# Refining an antibody Fv against an aphid FLYWCH protein

The starting design was an antibody Fv docked against a FLYWCH-type domain-containing protein from Aphidinae, possibly a single domain of it. All structures and binding changes here are a computational model's predictions, not observations.

Target: MIEIVKTNKGGSKICFNGHMYVIKHLGKNKITWRCMKASSLKCTGTMYTELQHNNPVEKNPHNHLPDKEEIKVTKCIQKMKDQVTSSSMINPEKNL

Starting design: VH: QVQLVQSGGGLVQPGGSLRVSCAASGFDTSRSMIDWVRQAPGKGFEWVGRSIYVNGIDTTEYAASVRGRFTISRHTSEDLLYLELNTVKTEDTAVYFCAREEQEDDDDDDDDEIDRIWGQGTMVTVSS VL: DIQMTQSPSSVSASVGDRVIITCRASQGDSNDFAWYQQKPGRAPRLLIYDADKLVSGVPSRFSGRGSGTEFTLTINSLQPEDFATYYCQQSFGFTITFGGGTKVEIK

The predicted pose of the binder on its target:
Amino acid sequence: MIEIVKTNKGGSKICFNGHMYVIKHLGKNKITWRCMKASSLKCTGTMYTELQHNNPVEKNPHNHLPDKEEIKVTKCIQKMKDQVTSSSMINPEKNL
Amino acid sequence: QVQLVQSGGGLVQPGGSLRVSCAASGFDTSRSMIDWVRQAPGKGFEWVGRSIYVNGIDTTEYAASVRGRFTISRHTSEDLLYLELNTVKTEDTAVYFCAREEQEDDDDDDDDEIDRIWGQGTMVTVSS
Amino acid sequence: DIQMTQSPSSVSASVGDRVIITCRASQGDSNDFAWYQQKPGRAPRLLIYDADKLVSGVPSRFSGRGSGTEFTLTINSLQPEDFATYYCQQSFGFTITFGGGTKVEIK
Repeated sequence: MIEIVKTNKGGSKICFNGHMYVIKHLGKNKITWRCMKASSLKCTGTMYTELQHNNPVEKNPHNHLPDKEEIKVTKCIQKMKDQVTSSSMINPEKNL
Repeated sequence: QVQLVQSGGGLVQPGGSLRVSCAASGFDTSRSMIDWVRQAPGKGFEWVGRSIYVNGIDTTEYAASVRGRFTISRHTSEDLLYLELNTVKTEDTAVYFCAREEQEDDDDDDDDEIDRIWGQGTMVTVSS
Repeated sequence: DIQMTQSPSSVSASVGDRVIITCRASQGDSNDFAWYQQKPGRAPRLLIYDADKLVSGVPSRFSGRGSGTEFTLTINSLQPEDFATYYCQQSFGFTITFGGGTKVEIK
């Protein structure tokens, strides 16, 4: 199941089968994703999707187990960021 | 034919601001991944930041050395990129390059080709 | 932060020589590694991406090897146009780190 978890002002991480990914390459018709743990765990996990994040194809396997709890925490943090952004958006005074 | 044409730059005093530009032509405007990289005179390279534009969303990242002082932004055309240098220091003196990654998708994923197209560089000199 | 150690800092070589340049990273990424060539006054040129994949149009005398924390660029028969400065580059997540460079000079 593909889930999009946004970070950093519209930046997106993507979740698939319990792993988190960031963009590695932005191709003409596909996105190559690399595991978020590439640096910390020396993971070579990669995945392809189409530009709209559909049709995921796992390419290189991960060297670590999926972390459903980390994904839940990341989604919770993004939800709080979305709520803070919406709450702190100031309407023009003419809307008072 | 694809190319990146840079403009802007020049002399600026410490604490000042200036903007450099990177104009892409011949590329798909619906998606782009562009880096800013600088090279101080006689030195190696330092990555400055990245902009990834896809699905109508621009995502930016910055090196720690410039975060909070530099801003990467896009024009409405999505392939005109700006680097705004604010609160500049003498150590920001460098030739600034923009570079765009280009990937050609093949039917065989193992044969995908990657290249990186570079602009010609723009000199920024921070001096009193 | 990722530290990149590139060696040697310079090498004197003759046309026809085999030149080997090494980069070592403080943390590894087995295939997100690149090599660049830069001539004076010019923008750099990508030679190798993903550690061992040659960019289209780059001569086959260039090759890359390595994984984890150690990567090499080999020039198998140095040509006059190969005298330049070479840089390694590694990517981690959103960030990019470059090696310090290796100047290949005429002996």

Numbering is sequential along each chain, not by an antibody scheme. Binder residues are marked VH or VL.

CDR-H3 lay along the target's H25–K30 stretch, where a strand runs into a lysine-rich loop. CDR-H1 and CDR-H2 covered target I23, L26 and L51, while VL met target V22, K24, R34 and S39. Each trial was built on the best design so far, called the reference.

## Trial 1: VH Q103V and VL G93D

VH Q103, in CDR-H3, lay against target H25 and hydrogen-bonded to the G27 backbone. VL G93, in CDR-L3, only grazed target V22 and R34. The predicted effect on binding was favorable, and this variant became the reference.

VH V103 gave up the hydrogen bond but packed against target L26 and G27, while VL D93 hydrogen-bonded to target S39. Either the nonpolar contact or the new bond could have helped.

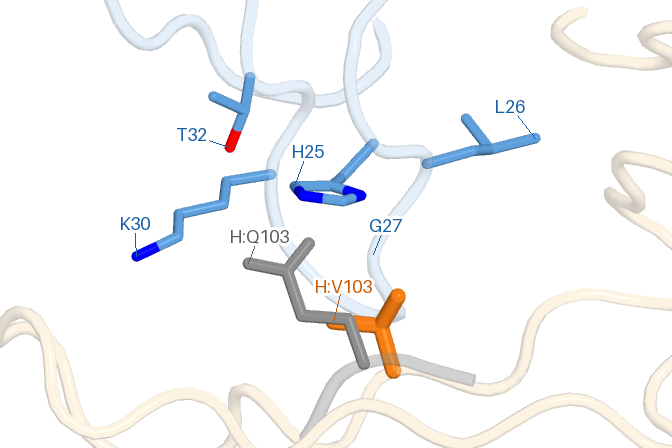
VH Q103V beside target H25, L26 and G27, with the old side chain gray, the new one orange and target residues blue. In every panel, a dashed line is a polar contact in that particular model; only those that persist from model to model count as bonds in the text.

## Trial 2: VH V54L/I57V and VL S30Q/D93V

In CDR-H2, VH V54 touched target L26, and VH I57 now had no stable partner. VL S30 skimmed target T44, and VL D93 bonded to target S39. Computed against the reference, the outcome was positive for binding, so all four changes were kept.

VL V93 nestled against target V22, M36 and A38, a nonpolar patch suited to valine. VH V57 met target K9 and G10, VH L54 brushed I23, L26 and I31, and VL Q30 remained peripheral. Better packing plausibly explained the shared gain.

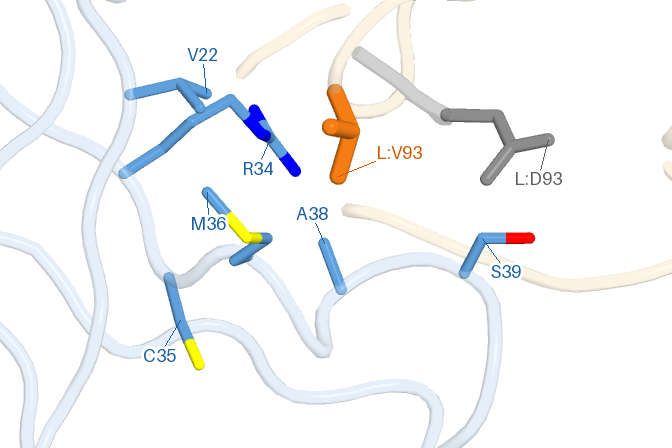
VL D93V among target V22, M36, A38 and S39.

## Trial 3: VH L54R/I114F and VL S91N

VH L54 sat loosely near target I23, L26 and I31, VH I114 rested on target H25, and VL S91 grazed target R34. The variant was predicted to perform worse than the reference.

VH R54 hydrogen-bonded to target H53 and the G11 and L51 backbones. VH F114 stayed on target H25, and VL N91 made a backbone bond to target R34. These bonds may not have repaid the cost of placing a charge in partly nonpolar surroundings. VL D32 also lost a salt bridge to target K24.

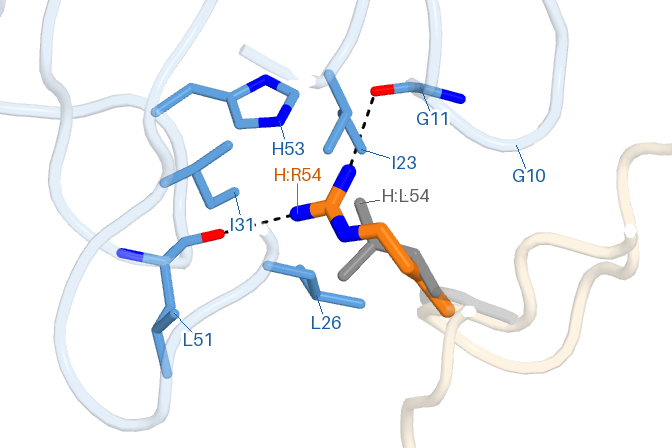
VH L54R near target G11, L51 and H53.

## Trial 4: VH L54V/E101H/D105S and VL F92H

Along with VH L54, this trial changed VH E101, hydrogen-bonded to target H25, and VH D105, bonded to the target's K28–K30 backbone. VL F92 lay on target A38 and S39. I read the prediction as a large loss for binding.

No reliable pose emerged. The starting design had accommodated VH V54, so suspicion fell on the others, particularly the removal of the CDR-H3 carboxylates.

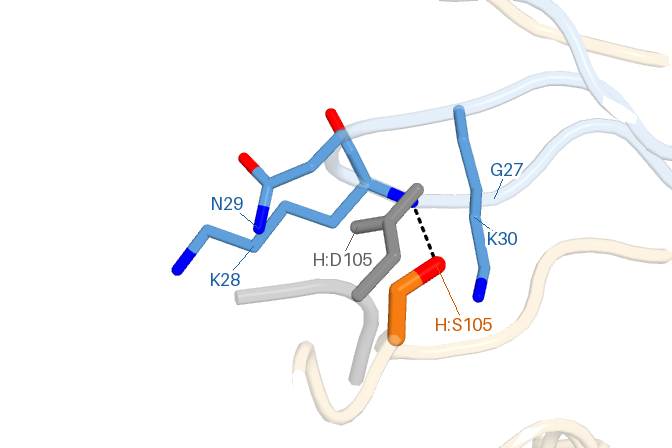
VH D105S at the target's G27–K30 loop.

## Trial 5: VH L54P/E104Q/D105E

VH L54 made light contacts, VH E104 formed a salt bridge with target K28, and VH D105 held the surrounding loop. For this variant, modelled association was strongly disfavored relative to the reference.

VH P54 and Q104 had no lasting target contacts. VH E105 kept the backbone bonds but lost the other bonds to target N29. Proline may have distorted CDR-H2, though its effect could not be separated from the CDR-H3 changes.

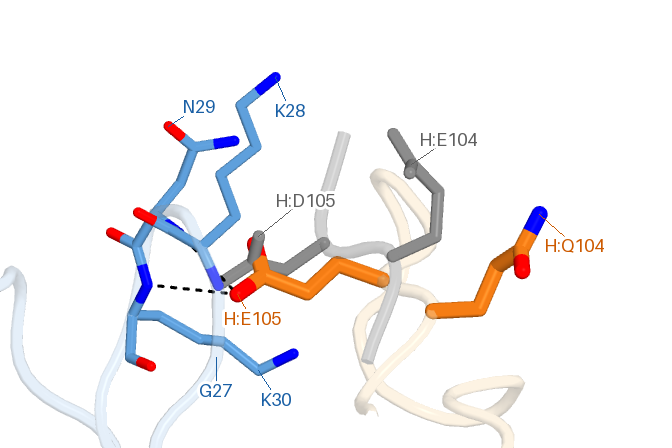
VH D105E/E104Q beside target K28, N29 and K30.

## Trial 6: VH I52V/L54Q and VL D29S

VH I52 packed against target S12 and I23, near VH L54, while VL D29 had no steady partner. The computed effect on binding was detrimental.

The shorter VH V52 only brushed target I23 and L26, and VH Q54 hydrogen-bonded to target H53 and the G10 backbone. VL S29 grazed target T44. Polar bonds again seemed a poor exchange for nonpolar coverage.

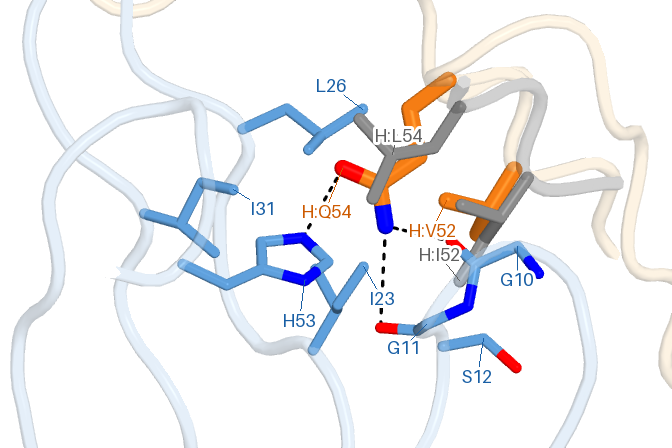
VH L54Q/I52V near target G10, I23, L26 and H53.

## Trial 7: VH R31H/V57I and VL Q30N/V93D

VH R31, in CDR-H1, touched target L26, K28 and L51 and bonded to the G27 backbone. VH V57 lay on target K9 and G10, VL Q30 skimmed T44, and VL V93 covered the V22 patch. The computed outcome was flat for binding, and the reference stayed.

VH H31 and I57 reproduced their predecessors' contacts, and VL N30 remained marginal. VL D93 traded packing for bonds to target R34 and S39, suggesting that this position could accept either chemistry.

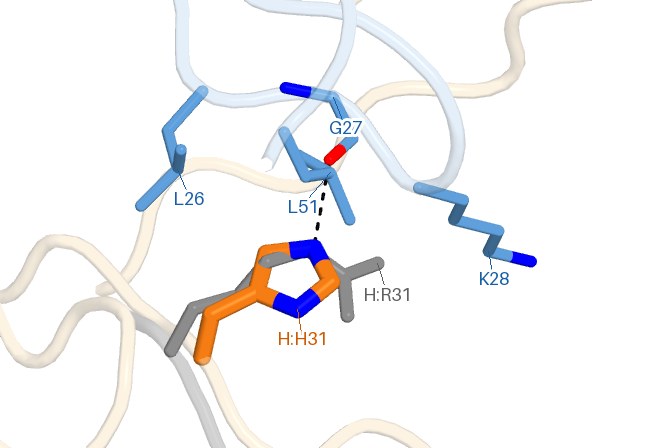
VH R31H beside target L26, G27, K28 and L51.

## Trial 8: VH T59S/E104D and VL D50E

VH T59 hydrogen-bonded to target S12, VH E104 paired with target K28, and VL D50 lightly touched target K24. The variant was predicted to perform on par with the reference and was not kept.

VH S59 retained the hydroxyl and its bond. VH D104 only grazed target K28, and VL E50 had no stable contact. The salt bridge to K28 therefore looked dispensable.

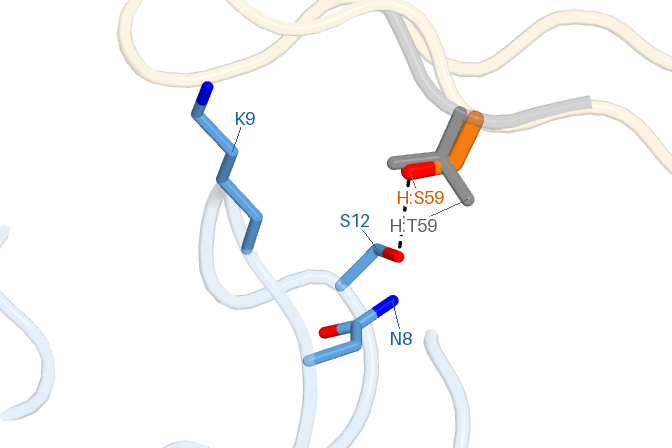
VH T59S near target N8, K9 and S12.

## Trial 9: VH L54P/D112S and VL D32H/F94V

Besides VH L54, this trial changed VH D112, paired with target K30, and VL D32, paired with target K24 and R34. VL F94 rested on target V22. As I read the model, this was a major loss for binding.

The complex had no dependable pose. Proline and the removal of acids facing a basic surface were both plausible causes.

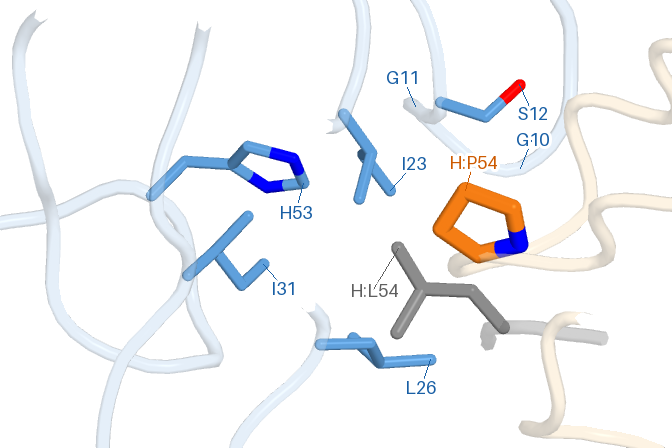
VH L54P, laid onto the earlier design's pose, near target I23, L26 and I31.

## Trial 10: VH N55G and VL F94Y

VH N55 bonded to the target's G10 backbone, and VL F94 touched target V22. Predicted association was on par with the reference, which was retained.

VH G55 lost its contact, while VL Y94 leaned on target K13. Apparently neither original contact was essential, although opposing effects could have cancelled.

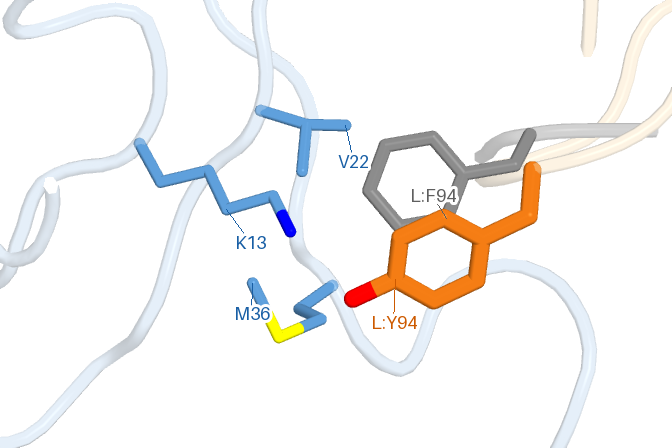
VL F94Y near target K13, V22 and M36.

## Trial 11: VH I52L/L54N/E101S

VH I52 and L54 flanked target I23, and VH E101 bonded to target H25. The modelled effect on binding was severely detrimental.

No trustworthy pose was found. Serine was probably too short to replace glutamate's bond, but the reshaped CDR-H2 could equally have been responsible.

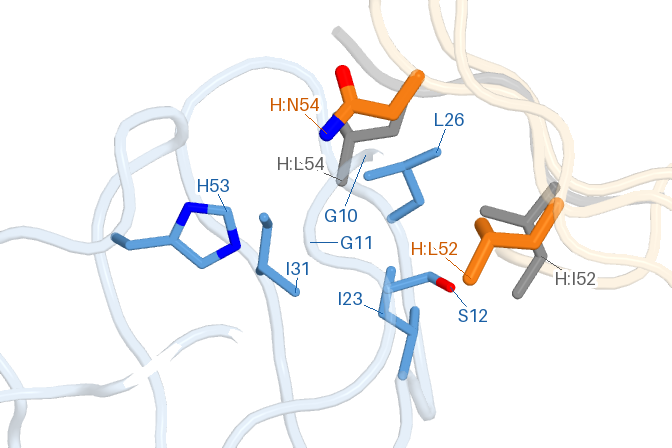
VH L54N/I52L, laid onto the earlier design's pose, near target S12, I23 and L26.

## Trial 12: VL D29T/D32Y

In CDR-L1, VL D29 had no steady contact, whereas VL D32 formed salt bridges with target K24 and R34. Computed against the reference, the outcome was negative for binding.

VL T29 remained unengaged. VL Y32 packed against both basic residues without the salt bridges, and VH I52 slipped off target I23. Either the ring's bulk or the loss of both negative charges might have mattered.

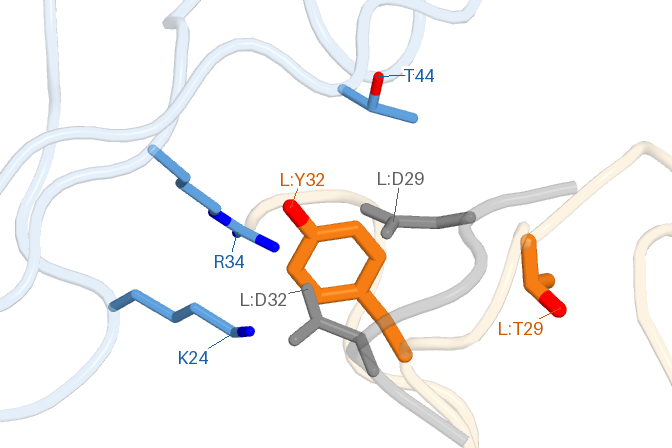
VL D32Y/D29T near target K24, R34 and T44.

## Trial 13: VH R31H/D112P and VL F92L

VH R31 sat against target L26, K28 and L51, VH D112 paired with target K30, and VL F92 covered target A38 and S39. The variant was predicted to outperform the reference and replaced it.

VH P112 packed against target Y48, while VH H31 kept the contacts with L26, L51 and the G27 backbone. VL L92 made only glancing contacts. Elsewhere, VH M33 reached target L26 and VL F94 reached target M36. Added nonpolar packing probably helped, and proline may have stiffened CDR-H3, but no change was isolated.

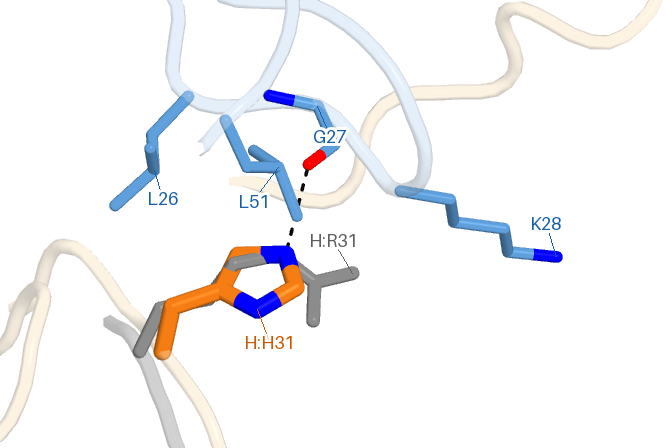
VH R31H among target L26, G27, K28 and L51.

## Trial 14: VH L54T/I114Y and VL V93L

In the new reference, VH L54 packed against target I31, VH I114 against H25, and VL V93 against V22 and M36. I took the prediction as a loss for binding.

VH T54 no longer reached target I31, VL L93 kept only M36, and VH Y114 stayed on H25. VH V103 and VL F94 also lost packing, so a looser nonpolar fit was the likely cause.

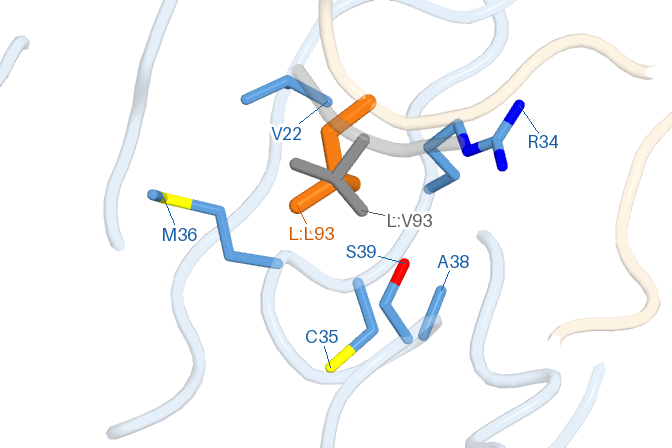
VL V93L near target V22, M36 and A38.

## Trial 15: VH L54K/E101P and VL D50G/F94I

VH L54 touched target I31, and VH E101 bonded to H25. VL D50 now paired with target K24, and VL F94 rested on M36. Modelled association was heavily disfavored relative to the reference.

There was no credible pose. Adding lysine while removing acids plausibly suited this basic target poorly, and proline could not supply the bond to target H25.

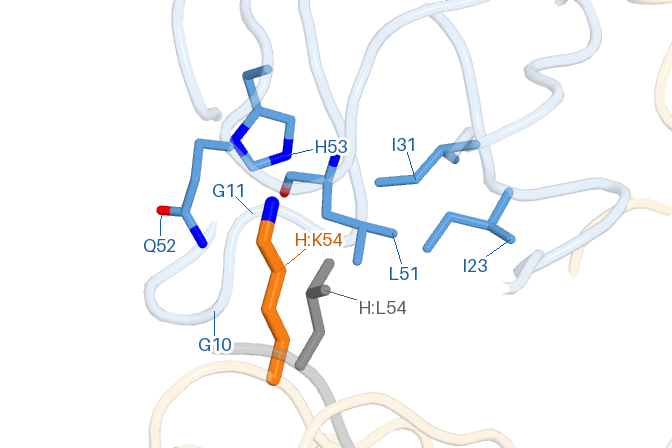
VH L54K, laid onto the earlier design's pose, near target I23, I31 and H53.

## Trial 16: VH I114A and VL D32N

VH I114 lay on target H25, and VL D32 formed a salt bridge with target R34. The predicted effect on binding was neutral, leaving the reference unchanged.

VH A114 only skimmed target H25, and VL N32 still packed against R34. Charge thus seemed optional at VL 32, making bulk a likelier problem for the earlier tyrosine.

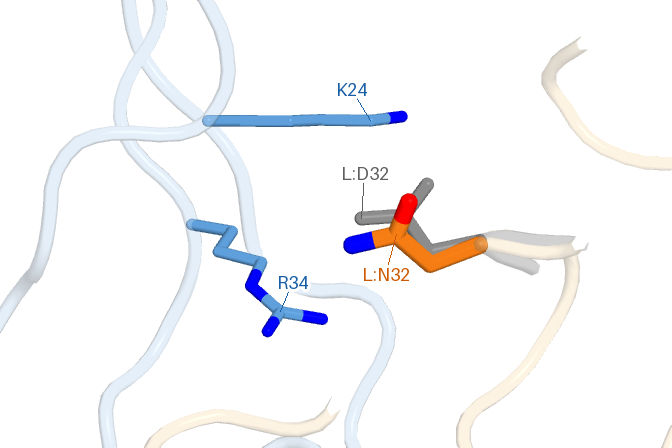
VL D32N beside target K24 and R34.

## Trial 17: VH H31Y/L54F/D110Y

VH H31 touched target L26 and L51, VH L54 touched I31, and VH D110 grazed K30. The computed outcome was sharply negative for binding.

No convincing pose remained. The larger rings may have crowded the interface, but there were no contacts to confirm this.

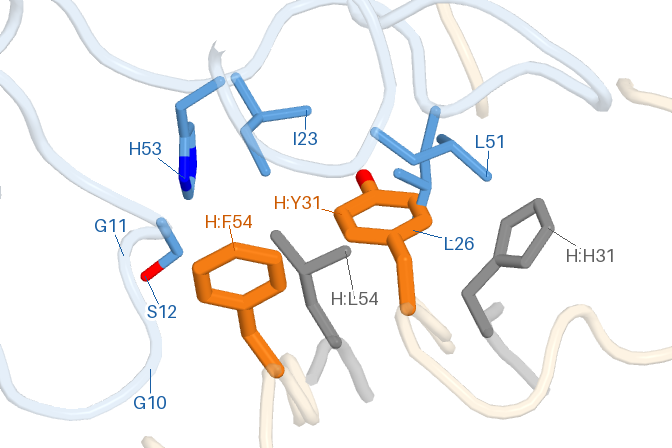
VH H31Y/L54F, laid onto the earlier design's pose, near target I23, L26 and L51.

## What the target wants

The best design came from trial 13 and carried VH R31H/V54L/I57V/Q103V/D112P and VL S30Q/F92L/G93V. Its predicted binding was far better than the start's, with moderate confidence in the interface.

Final design: VH: QVQLVQSGGGLVQPGGSLRVSCAASGFDTSHSMIDWVRQAPGKGFEWVGRSIYLNGVDTTEYAASVRGRFTISRHTSEDLLYLELNTVKTEDTAVYFCAREEVEDDDDDDDPEIDRIWGQGTMVTVSS VL: DIQMTQSPSSVSASVGDRVIITCRASQGDQNDFAWYQQKPGRAPRLLIYDADKLVSGVPSRFSGRGSGTEFTLTINSLQPEDFATYYCQQSLVFTITFGGGTKVEIK

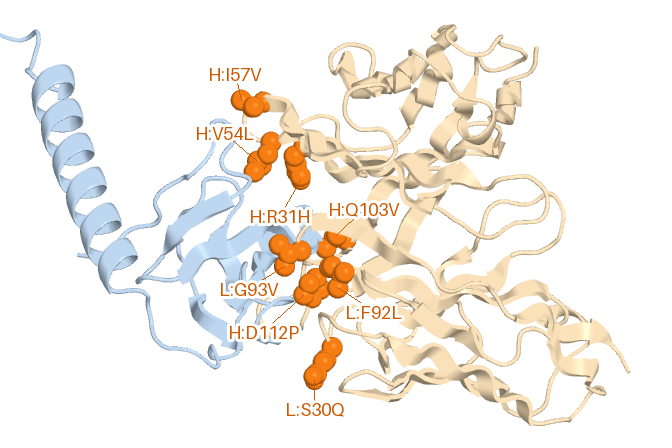
The final complex, with the target pale blue, the binder pale orange and side chains that differ from the start as orange spheres.

The predictions favored modestly sized side chains on the target's nonpolar patches: VH H31, M33 and V103 around L26, VH I52 on I23, VH L54 on I31, VH P112 on Y48, and VL V93 on V22 and M36. They also favored keeping VH E101 bonded to target H25 and VH D105 bonded to the K28–K30 backbone. Every replacement of VH L54, E101 or D105 accompanied a predicted loss, though always alongside other changes.

Individual salt bridges appeared more negotiable, as at VH 104, VH 112 and VL 32, where a small polar residue sufficed. The predictions argued against polar, charged, aromatic or proline residues at VH 54, against rings at VL 32 and VH 114, and against trading nonpolar packing in CDR-H2 for extra hydrogen bonds.